Mutating a nanobody against a putative amino acid kinase from Methanocella

Target, the putative Methanocella amino acid kinase: MVMLFVLKLGGSLFGHAPDILRRVADSGSDVLVVPGGGPFADLIREIDLERGLSANAAHWMAVLAMDQYAYYLHDKTGIELTPLLVRKKGVRIILPYEVLRRQDELPHSWDVTSDTIAAWMAYKTASDFIKATDVDGVMLEGQLQETVDASTLKGRETCVDRAMPGFLVEHGMDALIINGTVEGRLEDALKGKTVKGTKIRGK

Starting nanobody, numbered sequentially: EVQLVESGGGQVETGGSLRLSCQASGSPISGYLFAWFRQRPGKEREFVATIIPVILSTTYGSSVKGRFTISRDNAKSTVYLQMNSLKPEDTAVYYCYAWLNGFESWGQGTQVTVSS

Predicted complex (target, then binder):
């Protein structure tokens, strides 16, 4: 089977993301890009802290923030947007709102952010899952973990959201966490090469 | 895993100024939302100010807008609250708050007392 990747772009990569995606588009790999919420979701969190939002409102506003980031990335790169969660050749950016509105399977809480949403999309499409972020991977006690079981990350604050470790365990699903700011690293990972980062095992 | 320690509290006269600092450790802070909250005597904890990461937009509670300024220095892993034109009703314990990825962290607080 041809490998399809789900690539989640961390919100901290906002300034780097267009260049990263242009290199991904040139890689020849089949990639579904899941945007984070970036500054858009950060604003929703600020509103929640100041004014209070219901869990449902915060959830859908944060998901819509991911769609806003998707349109920004499309504008900067020309990479096609899609509202459809399907396996397809080429590089496309998902519009998460329509997908999640039709298949509302995740908890409506701040424990679930774009990390768990992207993991869910990788699961639904039987795709390999990569998160690109601005750190080298999962750090425990100041040490980069080359490999770590998702079960050991439950309830621990790391570079992934609170819900993702439990999701990975539940579905027996792996994730690769890499630093997307390092030139060539993501491209090598998409070719199946071993790169500096963390493999989170779904056990 | 981010740990927060506030400092800079103390006593000051009405109309005076103080600068609170919040030192963060245990993680790089560039992706964190930071905020200040306060708890006045006999009151519930209330929102004071936020600063979001990356674009650095700020928001303030109505009772402090125009007098307080939140800022951050990512290189020093420090968040600040500059408090000007202080009033007796600003007397409170001030708490630093950080949020990222579904995890929130609170400092232990620093006392600010504004005398007449």
């Amino acid at each position: 089977m041809v490998m399809l990747f789900v690539l989640k772009l961390g919100g901290s990569l906002f300034g780097h993301a267009p260049d990263i995606l242009r290199r991904v588009a040139d890689s020849g790999s089949d990639v579904l890009v899941v945007p984070g919420g970036g500054p858009f979701a950060d604003l929703i969190r600020e509103i929640d802290l100041e004014r209070g939002l219901s869990a449902n409102a915060a959830h859908w506003m944060a998901v819509l923030a991911m769609d806003q980031y998707a349109y920004y990335l499309h504008d900067k790169t020309g990479i096609e947007l899609t509202p459809l969660l399907v396996r397809k050749k080429g590089v496309r950016i998902i519009l998460p709102y329509e997908v999640l509105r039709r298949q509302d399977e995740l908890p409506h809480s701040w424990d679930v952010t774009s990390d768990t949403i992207a993991a869910w999309m990788a699961y639904k499409t039987a795709s390999d899952f990569i998160k690109a972020t601005d750190v080298d991977g999962v750090m425990l006690e100041g040490q980069l973990q080359e490999t770590v079981d998702a079960s050991t990350l439950k309830g621990r604050e790391t570079c992934v959201d609170r819900a993702m470790p439990g999701f990975l365990v539940e579905h027996g699903m792996d994730a690769l966490i890499i630093n997307g700011t390092v030139e060539g690293r993501l491209e090598d990972a998409l070719k199946g090469k071993t790169v500096k980062g963390t493999k989170i095992r779904g056990k | 895993e981010v740990q927060l320690v506030e400092s800079g509290g103390g006593q000051v006269e009405t109309g005076g100024s103080l600068r609170l600092s919040c030192q963060a450790s245990g993680s790089p802070i560039s992706g964190y939302l930071f905020a200040w909250f306060r708890q006045r005597p006999g009151k519930e904890r209330e929102f004071v100010a936020t600063i979001i990461p990356v674009i650095l937009s700020t928001t303030y509670g109505s009772s402090v807008k125009g007098r307080f300024t939140i800022s951050r220095d990512n290189a020093k892993s420090t968040v600040y609250l500059q408090m000007n034109s202080l009033k007796p009703e600003d007397t409170a314990v001030y708490y630093c708050y950080a949020w990222l990825n579904g995890f929130e962290s609170w400092g232990q607080g620093t006392q600010v007392t504004v005398s007449s």

The structures and binding effects here may be plausible, but all are computed rather than measured.

1. The binder mutations are P53->N and F103->Q. P53 in CDR2 rests on target D42, and F103 in CDR3 lies against target G155, R156, E157 and R162. For this variant, we'd expect much weaker binding than the starting design's. No reliable pose emerges. Losing proline's rigidity or the ring's broad contact could be responsible.

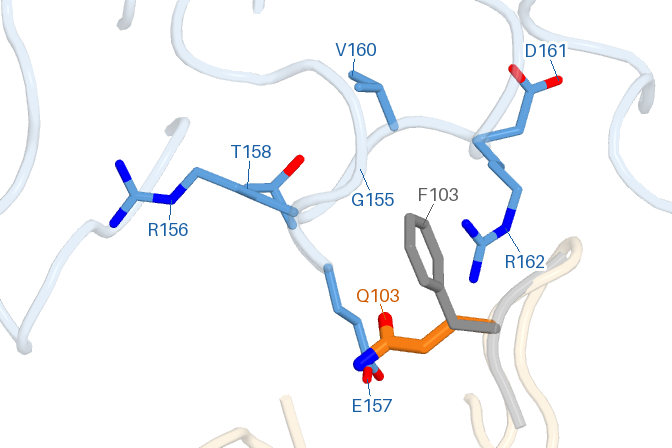
F103->Q laid onto the earlier pose near target G155, R156, E157 and R162, with the old side chain gray, the new one orange and target residues blue. These views use one predicted model apiece and draw its polar contacts as dashes; the text goes by what most predictions agree on, which may be fewer bonds.

2. T50->D and I52->V change CDR2, where T50 hydrogen-bonds to target E46 and I52 contacts target D42 and E46. With these mutations, the predicted association deteriorates sharply. The binder has no convincing placement, perhaps because D50 brings a negative charge up to an acidic helix.

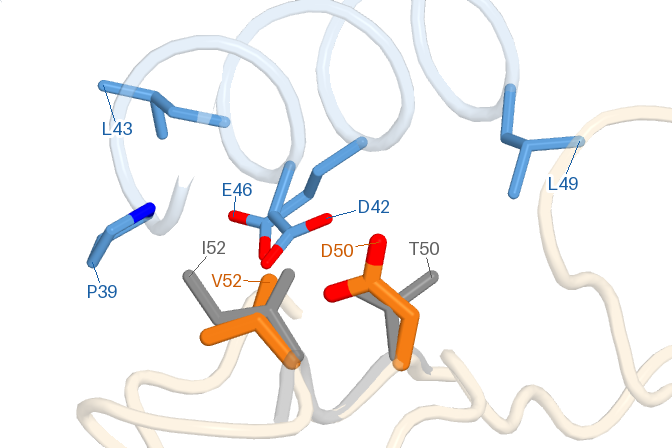
T50->D and I52->V laid onto the earlier pose near target D42 and E46.

3. L33->F and N101->I replace a CDR1 leucine touching target R45 and L49, and a CDR3 asparagine that contacts target V160 and D161 and pairs backbones with R162. The pair is predicted to impair binding severely. The pose becomes uncertain. The larger ring may crowd the helix, or branched isoleucine may disturb the backbone pairing.

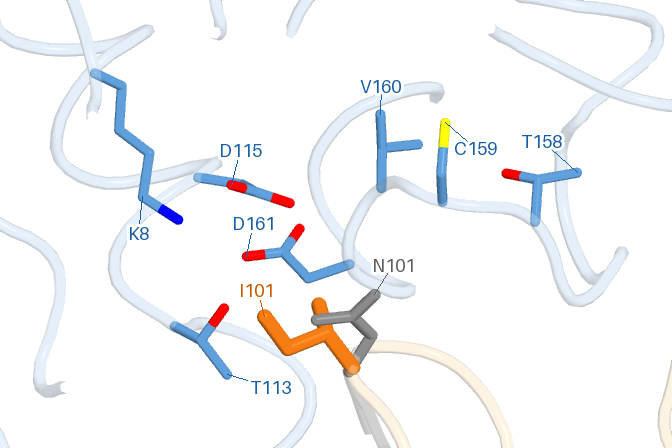
N101->I laid onto the earlier pose near target V160 and D161.

4. T50->V and I52->V revisit the binder residues facing target E46 and D42. When they enter the best design so far, still the starting one, modelled binding holds steady. Both valines touch E46, V52 also touches D42, and binder S57 and the T59 backbone gain hydrogen bonds to E46. Since design 2 also has V52, its loss points to the aspartate, probably through charge repulsion.

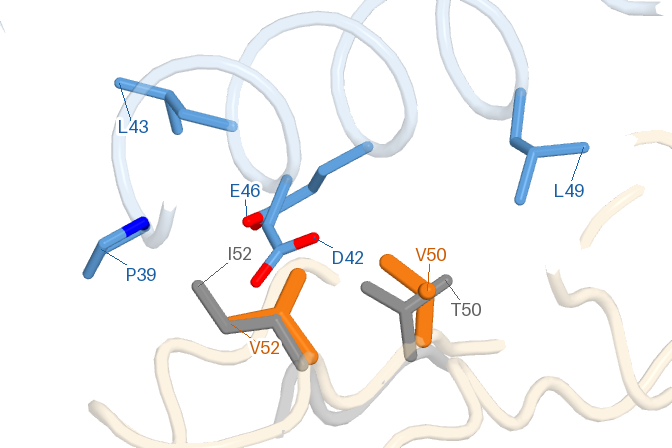
I52->V and T50->V beside target D42 and E46.

5. I52->L and S57->I alter the contact with target D42 and E46, plus a serine that only grazes E46. In the prediction, this pair seems inconsequential for binding. L52 additionally reaches target L43, while I57 finds no lasting partner. Extra hydrophobic surface here apparently buys little.

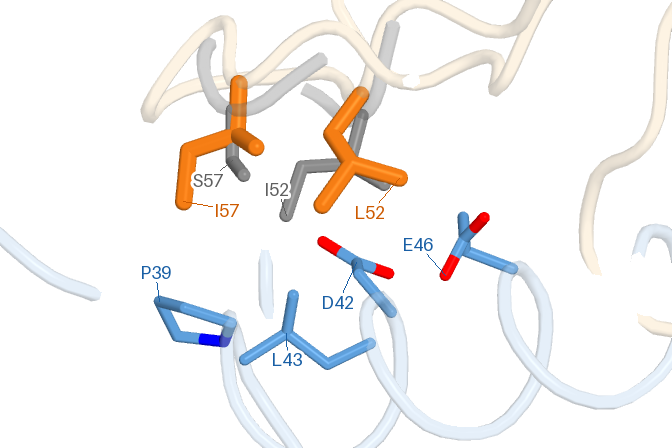
I52->L and S57->I near target D42, L43 and E46.

6. N101->V and F103->D replace two CDR3 residues lying along the target's G155 to R162 loop. This form of the binder is predicted to grip the target far less tightly. No dependable pose is found. Aspartate removes the ring and adds charge near target E157, while valine may strain the backbone pairing, so either could be at fault.

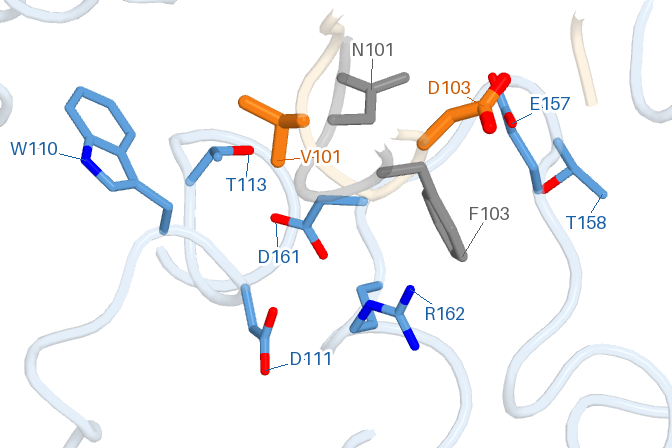
N101->V and F103->D laid onto the earlier pose near target E157, D161 and R162.

7. S57->R and L100->R replace the serine grazing target E46 and a CDR3 leucine with no stable target contact. For this variant, we'd expect stronger binding, and it becomes the best design so far. R100 hydrogen-bonds to the backbone of target T158, R57 just brushes target L43, and binder I52 loses its E46 contact. The new bond may help, as may positive charge facing an acidic surface.

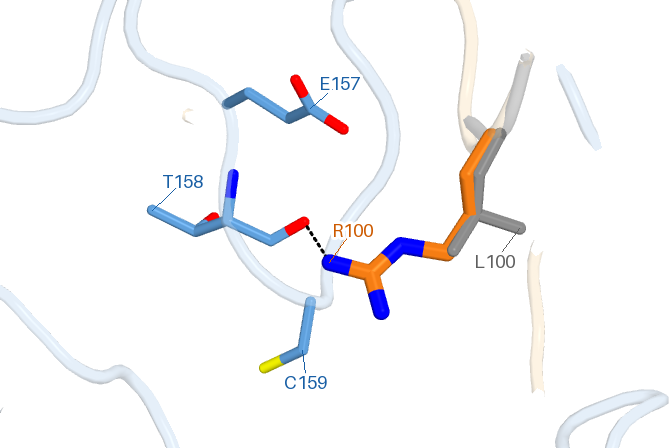
L100->R beside target E157, T158 and C159.

8. I52->N and F103->Y change the residue against target D42 and the ring against the target loop. With these, the predicted association seems to hold. N52 hydrogen-bonds to D42 and E46, and Y103 keeps the ring contacts while bonding to the target R156 backbone. Binder L33, P53 and T59 lose some packing, which may offset the gains. Neither mutation is kept.

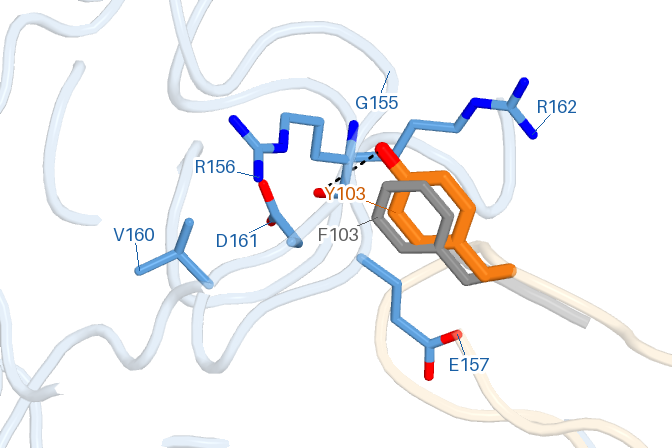
F103->Y beside target G155, R156, E157 and R162.

9. I52->T and R57->S shrink the side chain on target D42 and remove the arginine brushing target L43. Together they probably make no difference to computed binding, so the best design so far stays. T52 touches D42 and E46, and S57 grazes E46 again. This suggests R100 matters more to design 7's gain, unless T52 is compensating for the lost arginine.

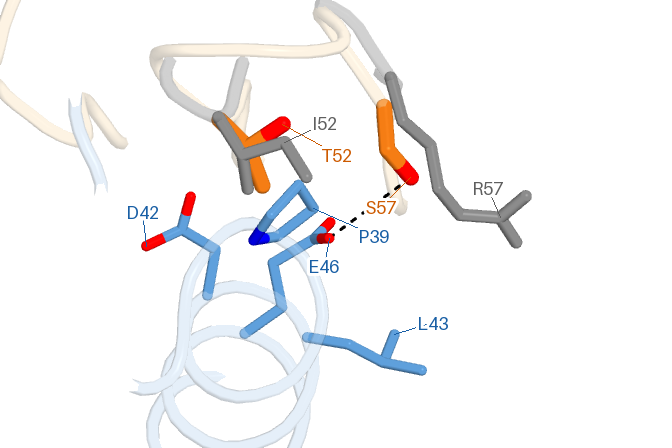
I52->T and R57->S near target D42, L43 and E46.

10. V54->Y and I55->M alter CDR2, where V54 skims target G11, S12 and F14, and I55 sits on target P39. When they are introduced, predicted binding holds steady, and neither is retained. Y54 settles against S12 and M55 keeps the P39 contact, so this edge seems to accept larger residues without rewarding them.

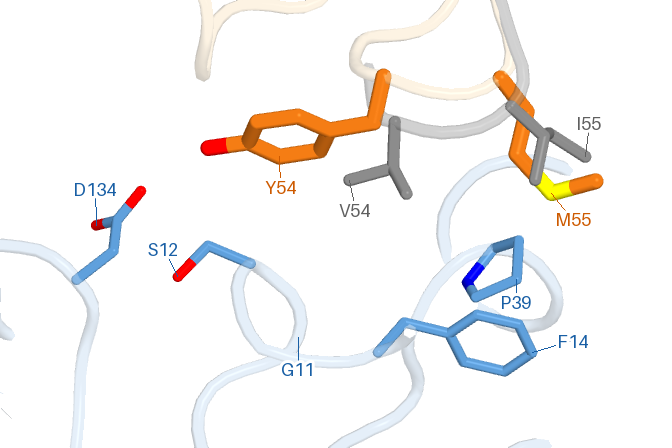
V54->Y and I55->M near target S12, F14 and P39.

11. Next come T59->H, W99->F and E104->Q. T59 touches target E46, W99 lies against target R45 and W110, and E104 forms a salt bridge with R45. The combination seems favorable to modelled binding and becomes the best design so far. H59 adds a hydrogen bond to target E50, F99 keeps tryptophan's partners, and Q104 hydrogen-bonds to R45. Binder R100 also gains a salt bridge with target D134. Longer reach at 59 and less negative charge could both help, but their effects are not separated.

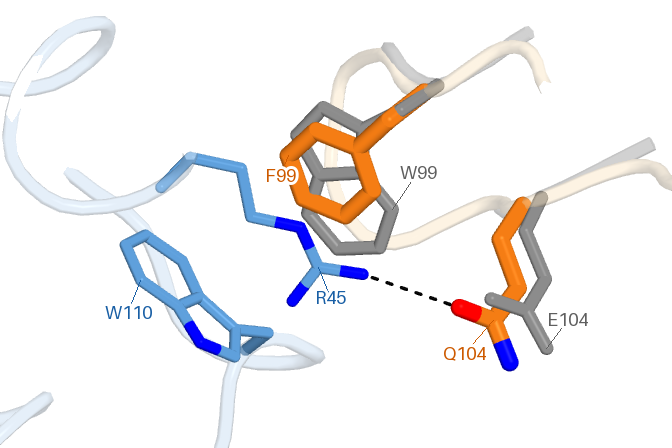
W99->F and E104->Q beside target R45 and W110.

12. Y32->K and I52->T replace a CDR1 tyrosine hydrogen-bonded to target E157 and the isoleucine now touching target D42 and L43. This form is predicted to grip the target more tightly, and it takes over as the best design so far. K32 forms a salt bridge with E157, while T52 keeps only the D42 contact. Given how tolerant position 52 has been, the charge pair is the likelier cause, though it is not tested alone.

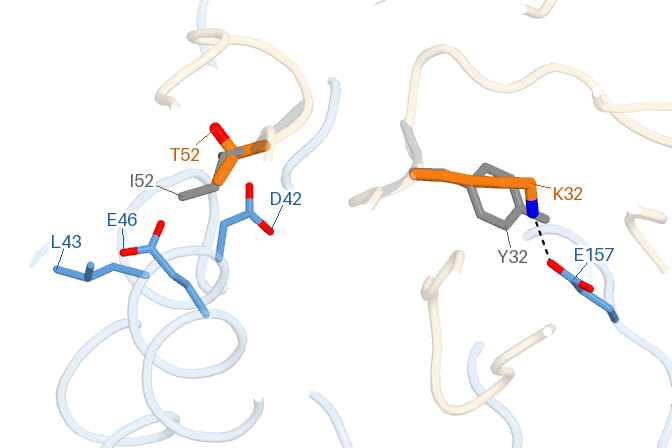
I52->T and Y32->K near target D42 and E157.

13. K32->Y, H59->T and F99->W restore starting residues at binder positions contacting target E157, E46 and E50, and R45 and W110, respectively. For this variant, we'd expect much weaker binding than for the best design so far. Y32 offers a hydrogen bond in place of the salt bridge, T59 bonds to E46 but misses E50, and W99 has the same partners as F99. The lost links to target glutamates may explain the drop.

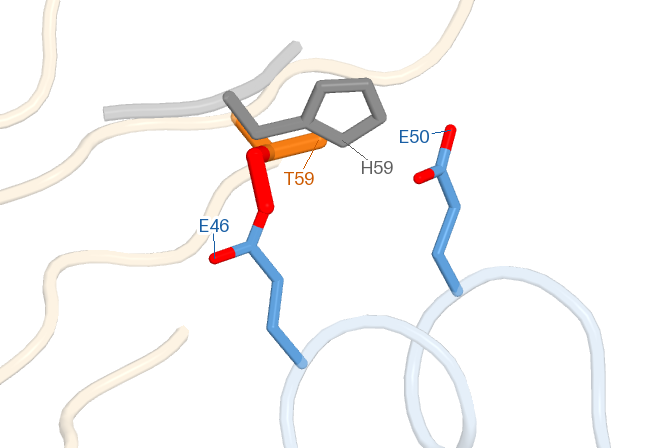
H59->T beside target E46 and E50.

14. P53->S, I55->Q and F99->R remove nonpolar contacts with target D42, P39, and R45 and W110, respectively. With these, the predicted association deteriorates badly. S53 has no steady partner, Q55 only grazes target F14, and R99 keeps just W110. Binder Y97 and Q104 also lose their hydrogen bonds to R45. Repulsion between R99 and R45 is plausible, as is a loosened CDR2.

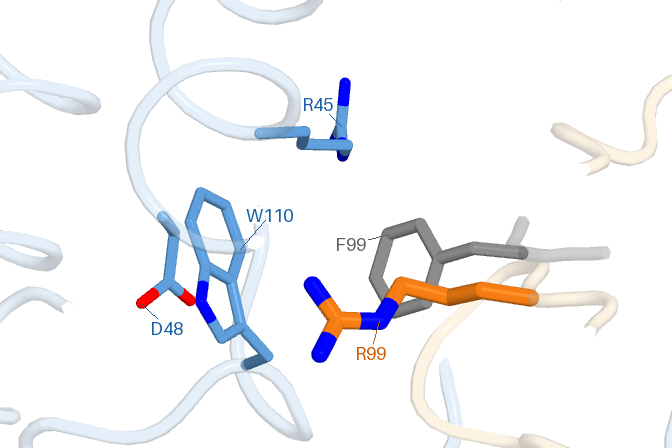
F99->R near target R45, D48 and W110.

15. A35->Y, V54->S and F103->W change an alanine just reaching target L49, the valine skimming target G11, S12 and F14, and the ring on the target loop. The set is predicted to impair binding heavily. Y35 presses on L49, S54 hydrogen-bonds to target D42, and W103 keeps phenylalanine's partners. Binder framework residues F37 and F47 lose L49, so the bulky tyrosine may displace them, though the contacts don't settle the cause.

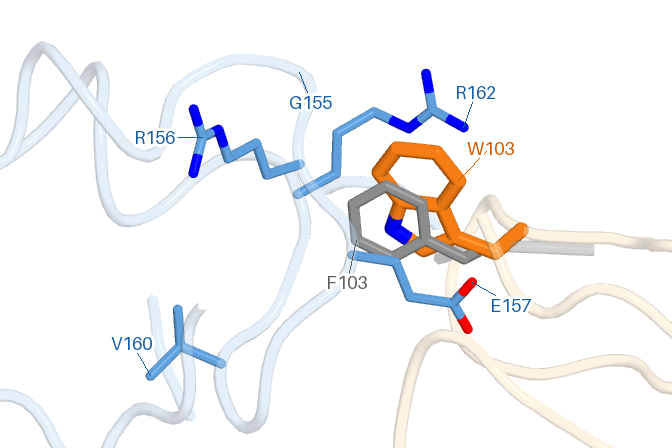
F103->W beside target G155, R156, E157 and R162.

16. R57->G and Y97->N remove an arginine that now forms a salt bridge with target E46, and a tyrosine that hydrogen-bonds to target R45 and packs against L49. When both enter the best design so far, predicted binding declines steeply. G57 makes no lasting contact and N97 hardly reaches L49. Since serine at 57 is tolerated in design 9, losing the tyrosine may matter more, though glycine could also loosen CDR2.

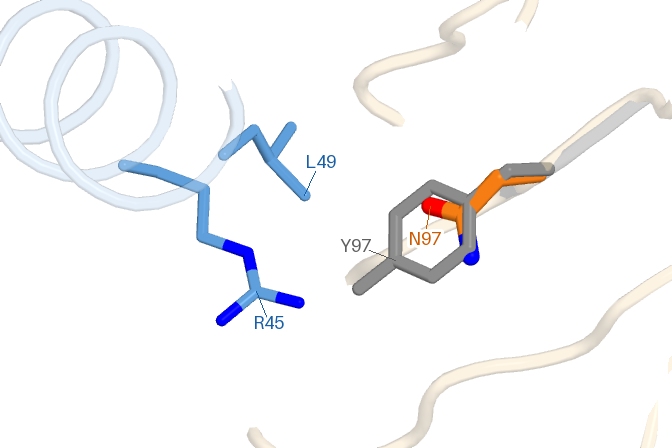
Y97->N beside target R45 and L49.

The best design overall is design 12, which carries Y32->K, I52->T, S57->R, T59->H, W99->F, L100->R and E104->Q. It has a confidently modelled interface and is predicted to bind far better than the start.

Final sequence: EVQLVESGGGQVETGGSLRLSCQASGSPISGKLFAWFRQRPGKEREFVATITPVILRTHYGSSVKGRFTISRDNAKSTVYLQMNSLKPEDTAVYYCYAFRNGFQSWGQGTQVTVSS

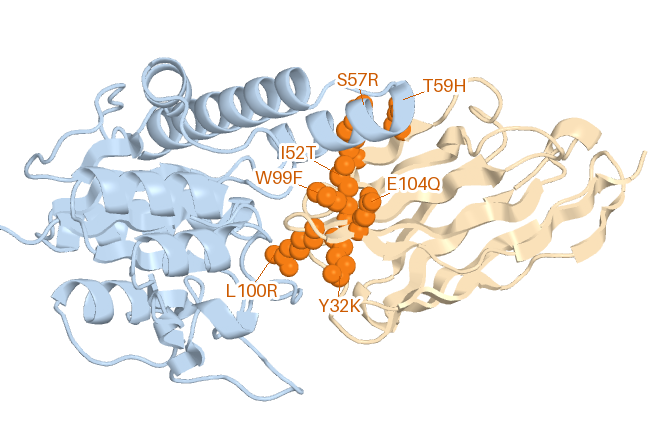
The whole final complex, with the target pale blue, the binder pale orange and side chains that differ from the start as orange spheres.

The predictions favor a binder that meets this target's acidic residues with positive or hydrogen-bonding side chains: K32 for target E157, R57 and T50 for E46, H59 for E50, and R100 near the T158 loop. Around target R45, L49 and W110 they favor aromatic packing from binder Y97, F99, F37 and F47, with Q104 bonding to R45. Along the target's G155 to R162 loop, they favor keeping N101 and G102 for backbone bonds, with phenylalanine or tyrosine at 103. Binder P53 and a hydrophobic residue at 55 cover target D42 and P39, while position 52 accepts varied small or medium uncharged residues.

The clearest thing to avoid is aspartate at binder position 50, beside target E46. Arginine at 99, larger residues at 33 or 35, branched hydrophobics at 101 and polar replacements for the rings at 97 or 103 also look unfavorable in the predictions, though each appears only alongside other mutations.